# Nanobody design against a Rubisco small subunit domain

The target was a ribulose bisphosphate carboxylase small subunit domain-containing protein from Cylindrospermopsis.

Target sequence: MVGIHQFPTDSLPKYGLLHLYPVFGQNSPPLSLVTLDTQEKIRQVLSQGYKITVEYVDKRRFSMGSWQTCGNLHISDYAQAVFALESCLLEHAGEYVRLVVIDPKLKRRVIETIIQRP

Starting nanobody (numbered sequentially, like the target): QVQLVESGGGSVQAGGSLRLSCAASGKTSSIKVMGWFRQAPGKEREGVAALLTKIGFTYYADSVKGRFTVSLDNAKNTVYLQMNSLKPEDTALYYCAARKRLVGRSDPFEDFDYWGQGTQVTVSA

The predicted pose of the binder on its target:
Amino acid sequence: MVGIHQFPTDSLPKYGLLHLYPVFGQNSPPLSLVTLDTQEKIRQVLSQGYKITVEYVDKRRFSMGSWQTCGNLHISDYAQAVFALESCLLEHAGEYVRLVVIDPKLKRRVIETIIQRP
Amino acid sequence: QVQLVESGGGSVQAGGSLRLSCAASGKTSSIKVMGWFRQAPGKEREGVAALLTKIGFTYYADSVKGRFTVSLDNAKNTVYLQMNSLKPEDTALYYCAARKRLVGRSDPFEDFDYWGQGTQVTVSA
Repeated sequence: MVGIHQFPTDSLPKYGLLHLYPVFGQNSPPLSLVTLDTQEKIRQVLSQGYKITVEYVDKRRFSMGSWQTCGNLHISDYAQAVFALESCLLEHAGEYVRLVVIDPKLKRRVIETIIQRP
Repeated sequence: QVQLVESGGGSVQAGGSLRLSCAASGKTSSIKVMGWFRQAPGKEREGVAALLTKIGFTYYADSVKGRFTVSLDNAKNTVYLQMNSLKPEDTALYYCAARKRLVGRSDPFEDFDYWGQGTQVTVSA
């Protein structure tokens, strides 16, 4: 195994899953399009019993609020939520992507956070 | 089109390890998600692991987390499933699968387009 090469901390986001430690060789961690701050937010809301839906919208329909669902509704599992968000960010590059937090007891959307803009 | 060929199955004692390989050929650049599935006798086929081919991001079923690792060798167009700490309940026919769409309908293990023939894994007590 070639040694692990680390970048200076000022060039890396916060660590979460080691996704942003590219090392040459077979043990390189996978890349992630989801920032550590967003990962922490997902953990926080899911641990509190909320659910997550990922949505997207193109530039022309953004002003009309015509968001569409990206993948599964009301996700409760952390790993599933991050995988859905990674998939949506890749599929809808150049579009708006947001997290929607749902309170399942109130059946209401309680937080809507844009995480990707064109 | 895409063809998938699994290899590396076999028999092993509980606690042992096996590494499965899935060689992809054809229009492999169209593949957005690679997955491993398994089906035990008398049970429904279930997803084991999935990998986003562009960035290497992975997802695992709860029953295999911490024991199985999926990885991709882009130079060889080959996906691996490293299976450690094997249990008799891991006994199944293991399939490699590929999906052309990044987003499935309801979970990471839906809407796979291409399937391999399967390779048998048997774990004895």

All structures and effects on binding were predicted and scored by a model, not measured.

## 1. Phe57→Leu

The binder's Phe57, in CDR2, lay against the target's helical residues Val82, Phe83 and Glu86. Leucine was far inferior by the score, and the starting design remained the current lead. The model found no reliable pose, perhaps because leucine, though hydrophobic, lacks the ring's broad, flat face.

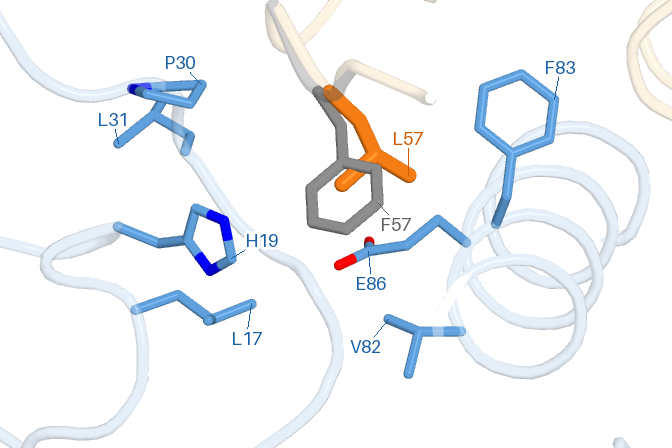
Phe57→Leu overlaid on the earlier pose near target Val82, Phe83 and Glu86, with the old side chain gray, the new one orange and target residues blue. In every panel, a dashed line is a polar contact in that particular model; the text goes by what most predictions agree on, which may be fewer bonds.

## 2. Tyr59→Phe

Tyr59 of CDR2 touched the target's Ala79, Gln80 and Phe83 and hydrogen-bonded to Gln80. The mutation was computed to be strongly unfavorable. No dependable pose emerged, and since only the hydroxyl was removed, its hydrogen bonding probably mattered.

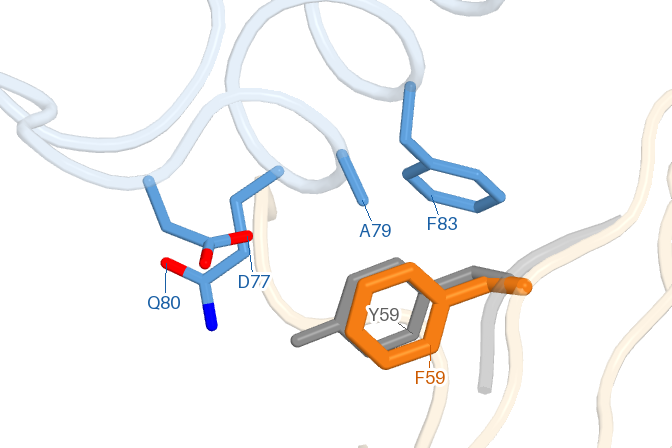
Tyr59→Phe beside target Ala79, Gln80 and Phe83.

## 3. Gly56→Phe

Gly56, also in CDR2, only grazed the target's Pro30. Phenylalanine scored far below the current lead. The binder could not be placed with confidence, possibly because the loop needed glycine's flexibility or had no room for a ring.

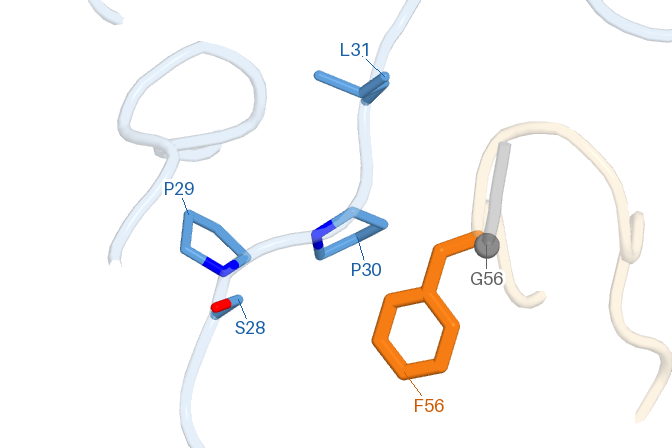
Gly56→Phe overlaid on the earlier pose near target Pro29, Pro30 and Leu31.

## 4. Asp107→Thr

In CDR3, Asp107 made no consistent contact with the target. Threonine was superior by the score, and this design became the current lead. The pose shifted, Thr107 brushed the target's Gln80, and the binder's Pro108 gained packing against that same residue. Removing a charge may have let the loop settle more comfortably, since threonine itself added little contact.

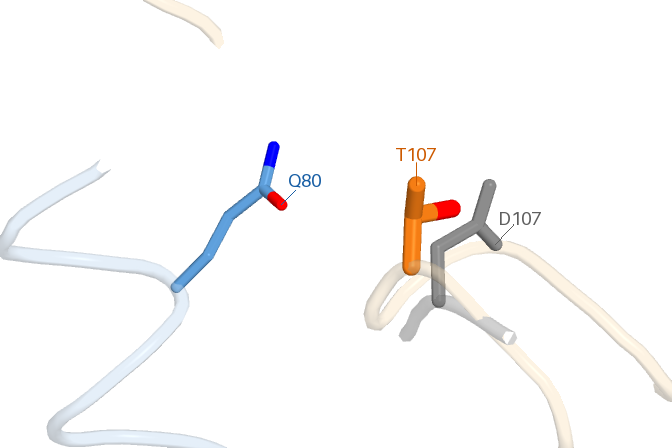
Asp107→Thr beside target Gln80.

## 5. Gly104→Asp

Gly104 of CDR3 lightly touched Gly71 in a target loop. Aspartate was computed to be highly unfavorable. With no credible pose, the cause was uncertain, but both added charge and lost backbone freedom could have disturbed CDR3.

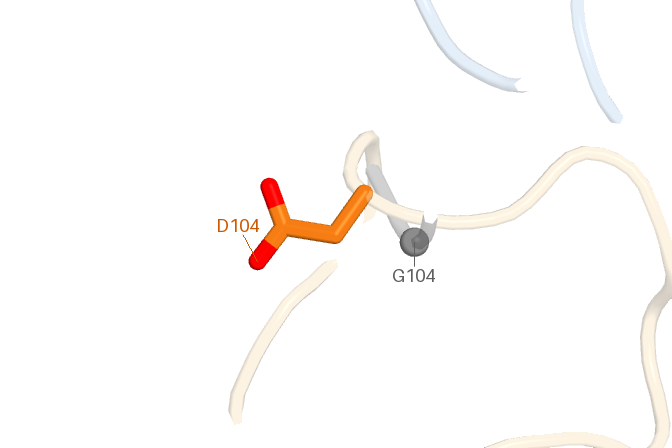
Gly104→Asp, with no target residue close enough to be drawn.

## 6. Arg101→Met

Arg101 in CDR3 had only marginal contact with the target's Glu91. The methionine design was inferior by the score. Met101 had no steady partner, although the binder's Ile55 picked up packing on target Leu33. A positive charge near Glu91 was probably useful even without close contact.

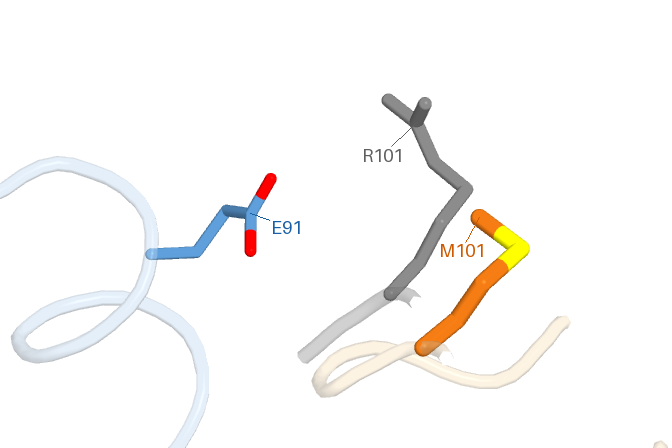
Arg101→Met near target Glu91.

## 7. Ile55→Phe

Ile55 of CDR2 rested on the target's Leu31 and Leu90 and formed a backbone-to-backbone hydrogen bond with Leu31. By the score, phenylalanine was much inferior. The pose became unreliable, suggesting that the space between these leucines suited a branched aliphatic group better than a larger, rigid ring.

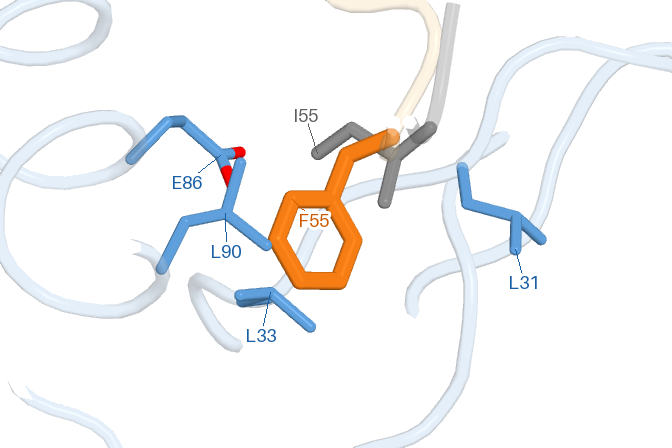
Ile55→Phe overlaid on the earlier pose among target Leu31, Leu33, Glu86 and Leu90.

## 8. Phe57→Leu with Thr107 present

In the current lead, the binder's Phe57 contacted target Ser32 as well as Val82, Phe83 and Glu86. On this background, leucine was computed to be unfavorable.

Leu57 kept the three helical contacts but missed Ser32, and the pose moved. The binder gained Ile55 packing on target Glu86 and a salt bridge from Lys65 to target Asp77. However, its Leu52 left target Leu90, and its hydrogen bonds from Ile55 to Leu31 and from Tyr59 to Gln80 were lost. The ring therefore seemed to help hold the rest of CDR2 in position.

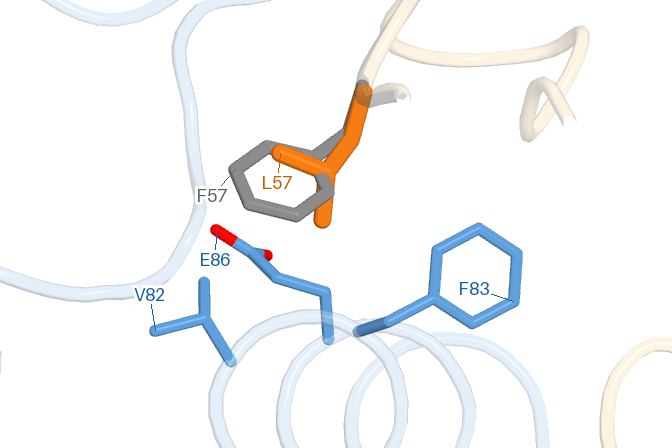
Phe57→Leu near target Val82, Phe83 and Glu86, with the old binder overlaid on the new pose.

## 9. Val33→Tyr

The binder's Val33, in CDR1, sat at the edge of contact with target Phe83. Tyrosine proved far inferior by the score. No trustworthy pose remained, perhaps because the large ring crowded the binder residues already surrounding Phe83.

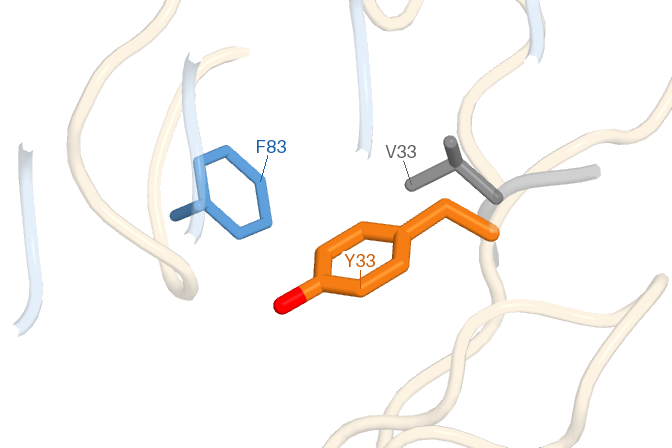
Val33→Tyr near target Phe83.

## 10. Ser106→Leu

Ser106 of CDR3 made only faint contact with Asn72 in a target loop. The computed effect of leucine was strongly unfavorable. Leu106 did pack against Asn72, and the binder's Ile55 reached target Leu33, but the hydrogen bond from binder Tyr59 to target Gln80 disappeared. A greasy side chain on a polar amide may have been poor compensation, although the contacts did not fully explain so large a drop.

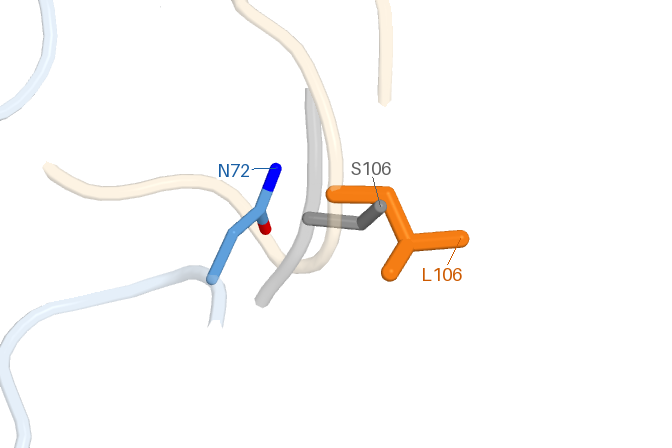
Ser106→Leu beside target Asn72.

## 11. Phe57→Arg

This mutation replaced the CDR2 ring that covered the target's Ser32, Val82, Phe83 and Glu86. Arginine was far inferior to the current lead by the score. In principle it could have paired with Glu86, but the model gave no convincing pose. As with leucine, losing the aromatic surface was the likely problem.

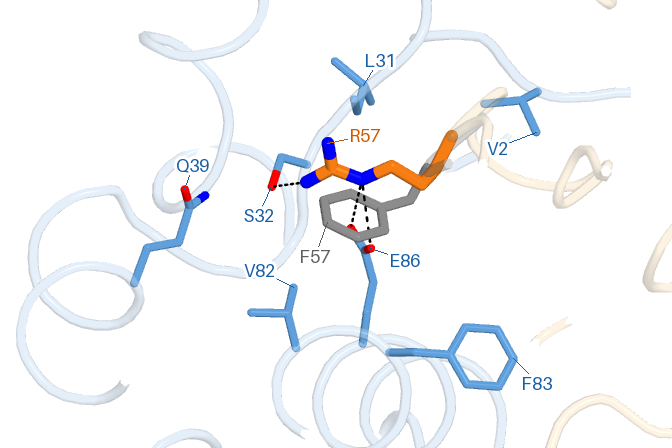
Phe57→Arg near target Ser32, Val82, Phe83 and Glu86.

## 12. Ile55→Thr

The binder's Ile55 packed against target Leu31 and Leu90, with its backbone bonded to that of Leu31. Threonine was computed to be unfavorable. Thr55 preserved all these contacts, yet the binder's Leu52 lost target Leu90 and its Tyr59 lost the hydrogen bond to target Gln80. Threonine is branched like isoleucine but smaller and more polar, so it may have seated the loop less firmly.

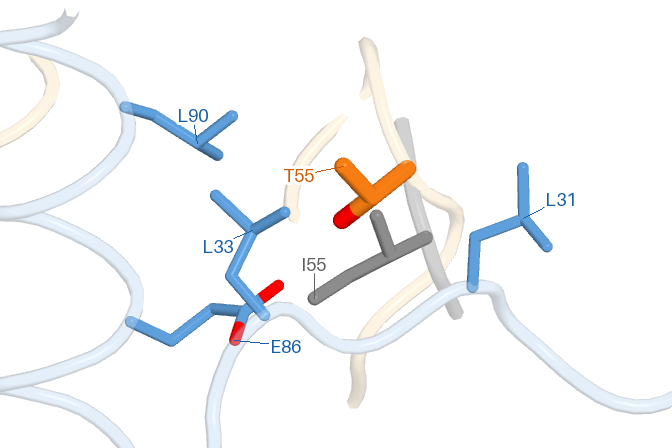
Ile55→Thr among target Leu31, Leu33, Glu86 and Leu90.

## 13. Tyr59→Trp

The binder's Tyr59 combined packing on target Ala79, Gln80 and Phe83 with a hydrogen bond to Gln80. With tryptophan, the design was much inferior by the score. Its placement was uncertain. Together with the phenylalanine result, this suggested that the site needed tyrosine's particular shape and hydroxyl, beyond aromatic character alone.

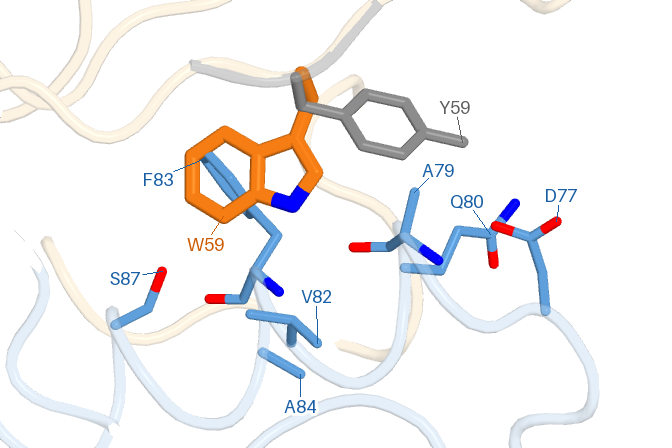
Tyr59→Trp overlaid on the earlier pose near target Ala79, Gln80 and Phe83.

## 14. Leu52→Asn

Leu52 of CDR2 lay across the target's helical residues Phe83, Glu86 and Leu90. Asparagine was computed to be very unfavorable. The model could not settle on a pose, probably because an amide of similar size made a poor partner for Phe83 and Leu90.

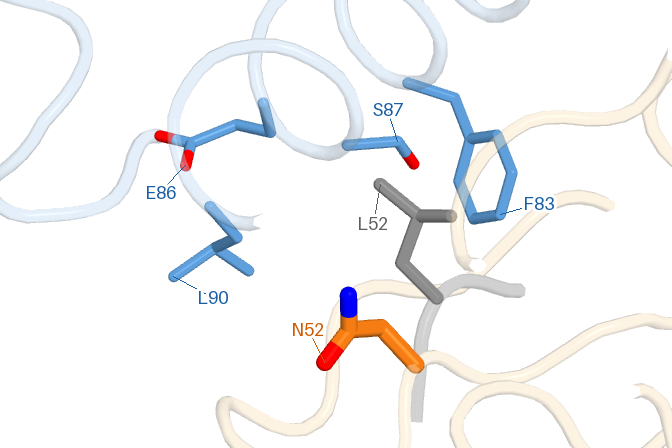
Leu52→Asn facing target Phe83, Glu86, Ser87 and Leu90.

## 15. Leu52→Ser

Here serine replaced the same binder leucine, which touched target Phe83, Glu86 and Leu90. The score placed this design far below the current lead. Again there was no reliable pose, and the two polar replacements together pointed to a need for hydrophobic bulk.

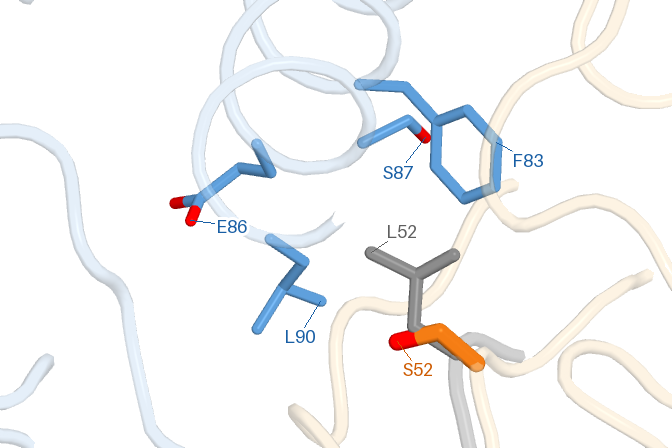
Leu52→Ser overlaid on the earlier pose near target Phe83, Glu86, Ser87 and Leu90.

## 16. Leu102→Ala

Leu102 of CDR3 packed against the target's Leu90 and Glu91, and its backbone hydrogen-bonded to Ser87. Alanine was computed to be favorable, making this design, which retained Thr107, the current lead.

Ala102 gave up leucine's packing but kept the bond to Ser87, packed on that serine and added a backbone hydrogen bond to Glu91. Binder residues Leu52, Lys54 and Ile55 also gained contacts with target Ser87, Leu90 and Leu33, respectively. The smaller side chain probably let both loops approach the target more closely.

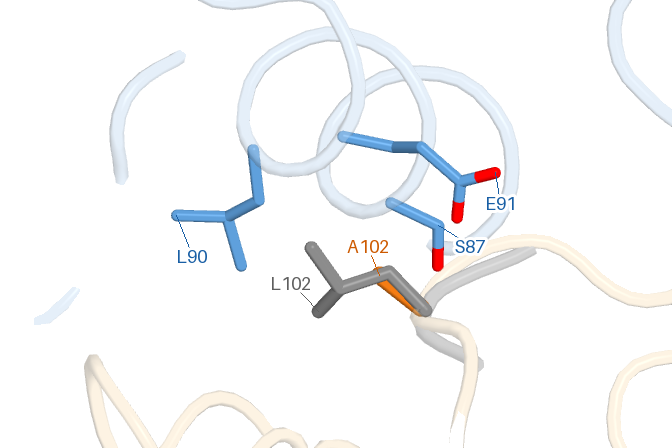
Leu102→Ala beside target Ser87, Leu90 and Glu91.

## 17. Ile55→Thr with Ala102 present

The binder's Ile55 now touched target Leu31, Leu33 and Leu90, without its earlier backbone hydrogen bond. Threonine was inferior by the score, so the current lead stood. In a shifted pose, Thr55 kept Leu31 and Leu90 and hydrogen-bonded to target Glu86, but lost Leu33. The bond from binder Tyr59 to target Gln80 also broke again. The new polar contact apparently could not replace isoleucine's hydrophobic fit.

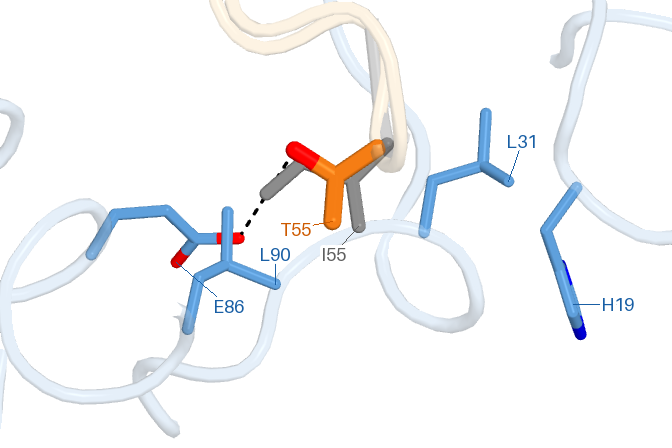
Ile55→Thr near target Leu31, Glu86 and Leu90, with the old binder overlaid on the new pose.

## The final design and what the target wants

The best design carried Asp107→Thr and Leu102→Ala. It was far superior to the start by the score, and its predicted interface was moderately confident.

Final sequence: QVQLVESGGGSVQAGGSLRLSCAASGKTSSIKVMGWFRQAPGKEREGVAALLTKIGFTYYADSVKGRFTVSLDNAKNTVYLQMNSLKPEDTALYYCAARKRAVGRSTPFEDFDYWGQGTQVTVSA

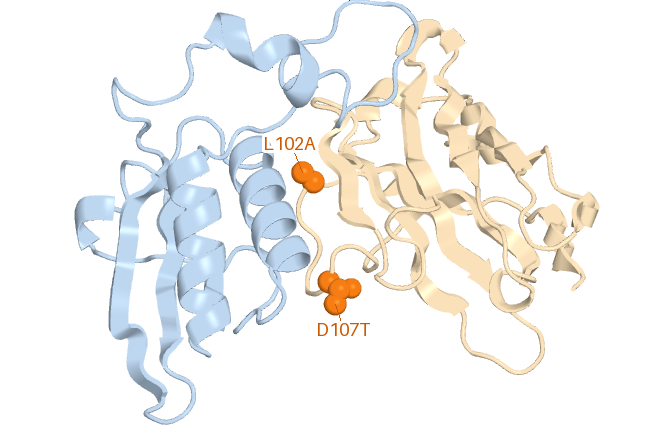
The whole final complex, with the target pale blue, the binder pale orange and the side chains that differ from the start as orange spheres.

The predictions favored a closely fitted, largely hydrophobic CDR2 over the target's helical surface around Phe83, Glu86 and Leu90. In the binder, that meant a nonpolar leucine at 52, isoleucine at 55 against the target's leucines, an aromatic ring at 57, and tyrosine at 59 to hydrogen-bond with target Gln80.

In CDR3, they favored a small residue at 102 with its backbone bonded to target Ser87 and Glu91, a neutral threonine at 107, and a positive Arg101, which formed a salt bridge with Glu91 in the final model. The binder's Val103 and Pro108 added packing around target Ser87 and Phe83, respectively, but were never varied.

The mutations to avoid, by these predictions, were polar replacements at binder positions 52 and 55, a ring at 55, loss of the ring at 57, and other aromatics at 59. Enlarging the binder's lightly contacting Val33, Gly56, Gly104 or Ser106 was also strongly disfavored for the one replacement tried at each.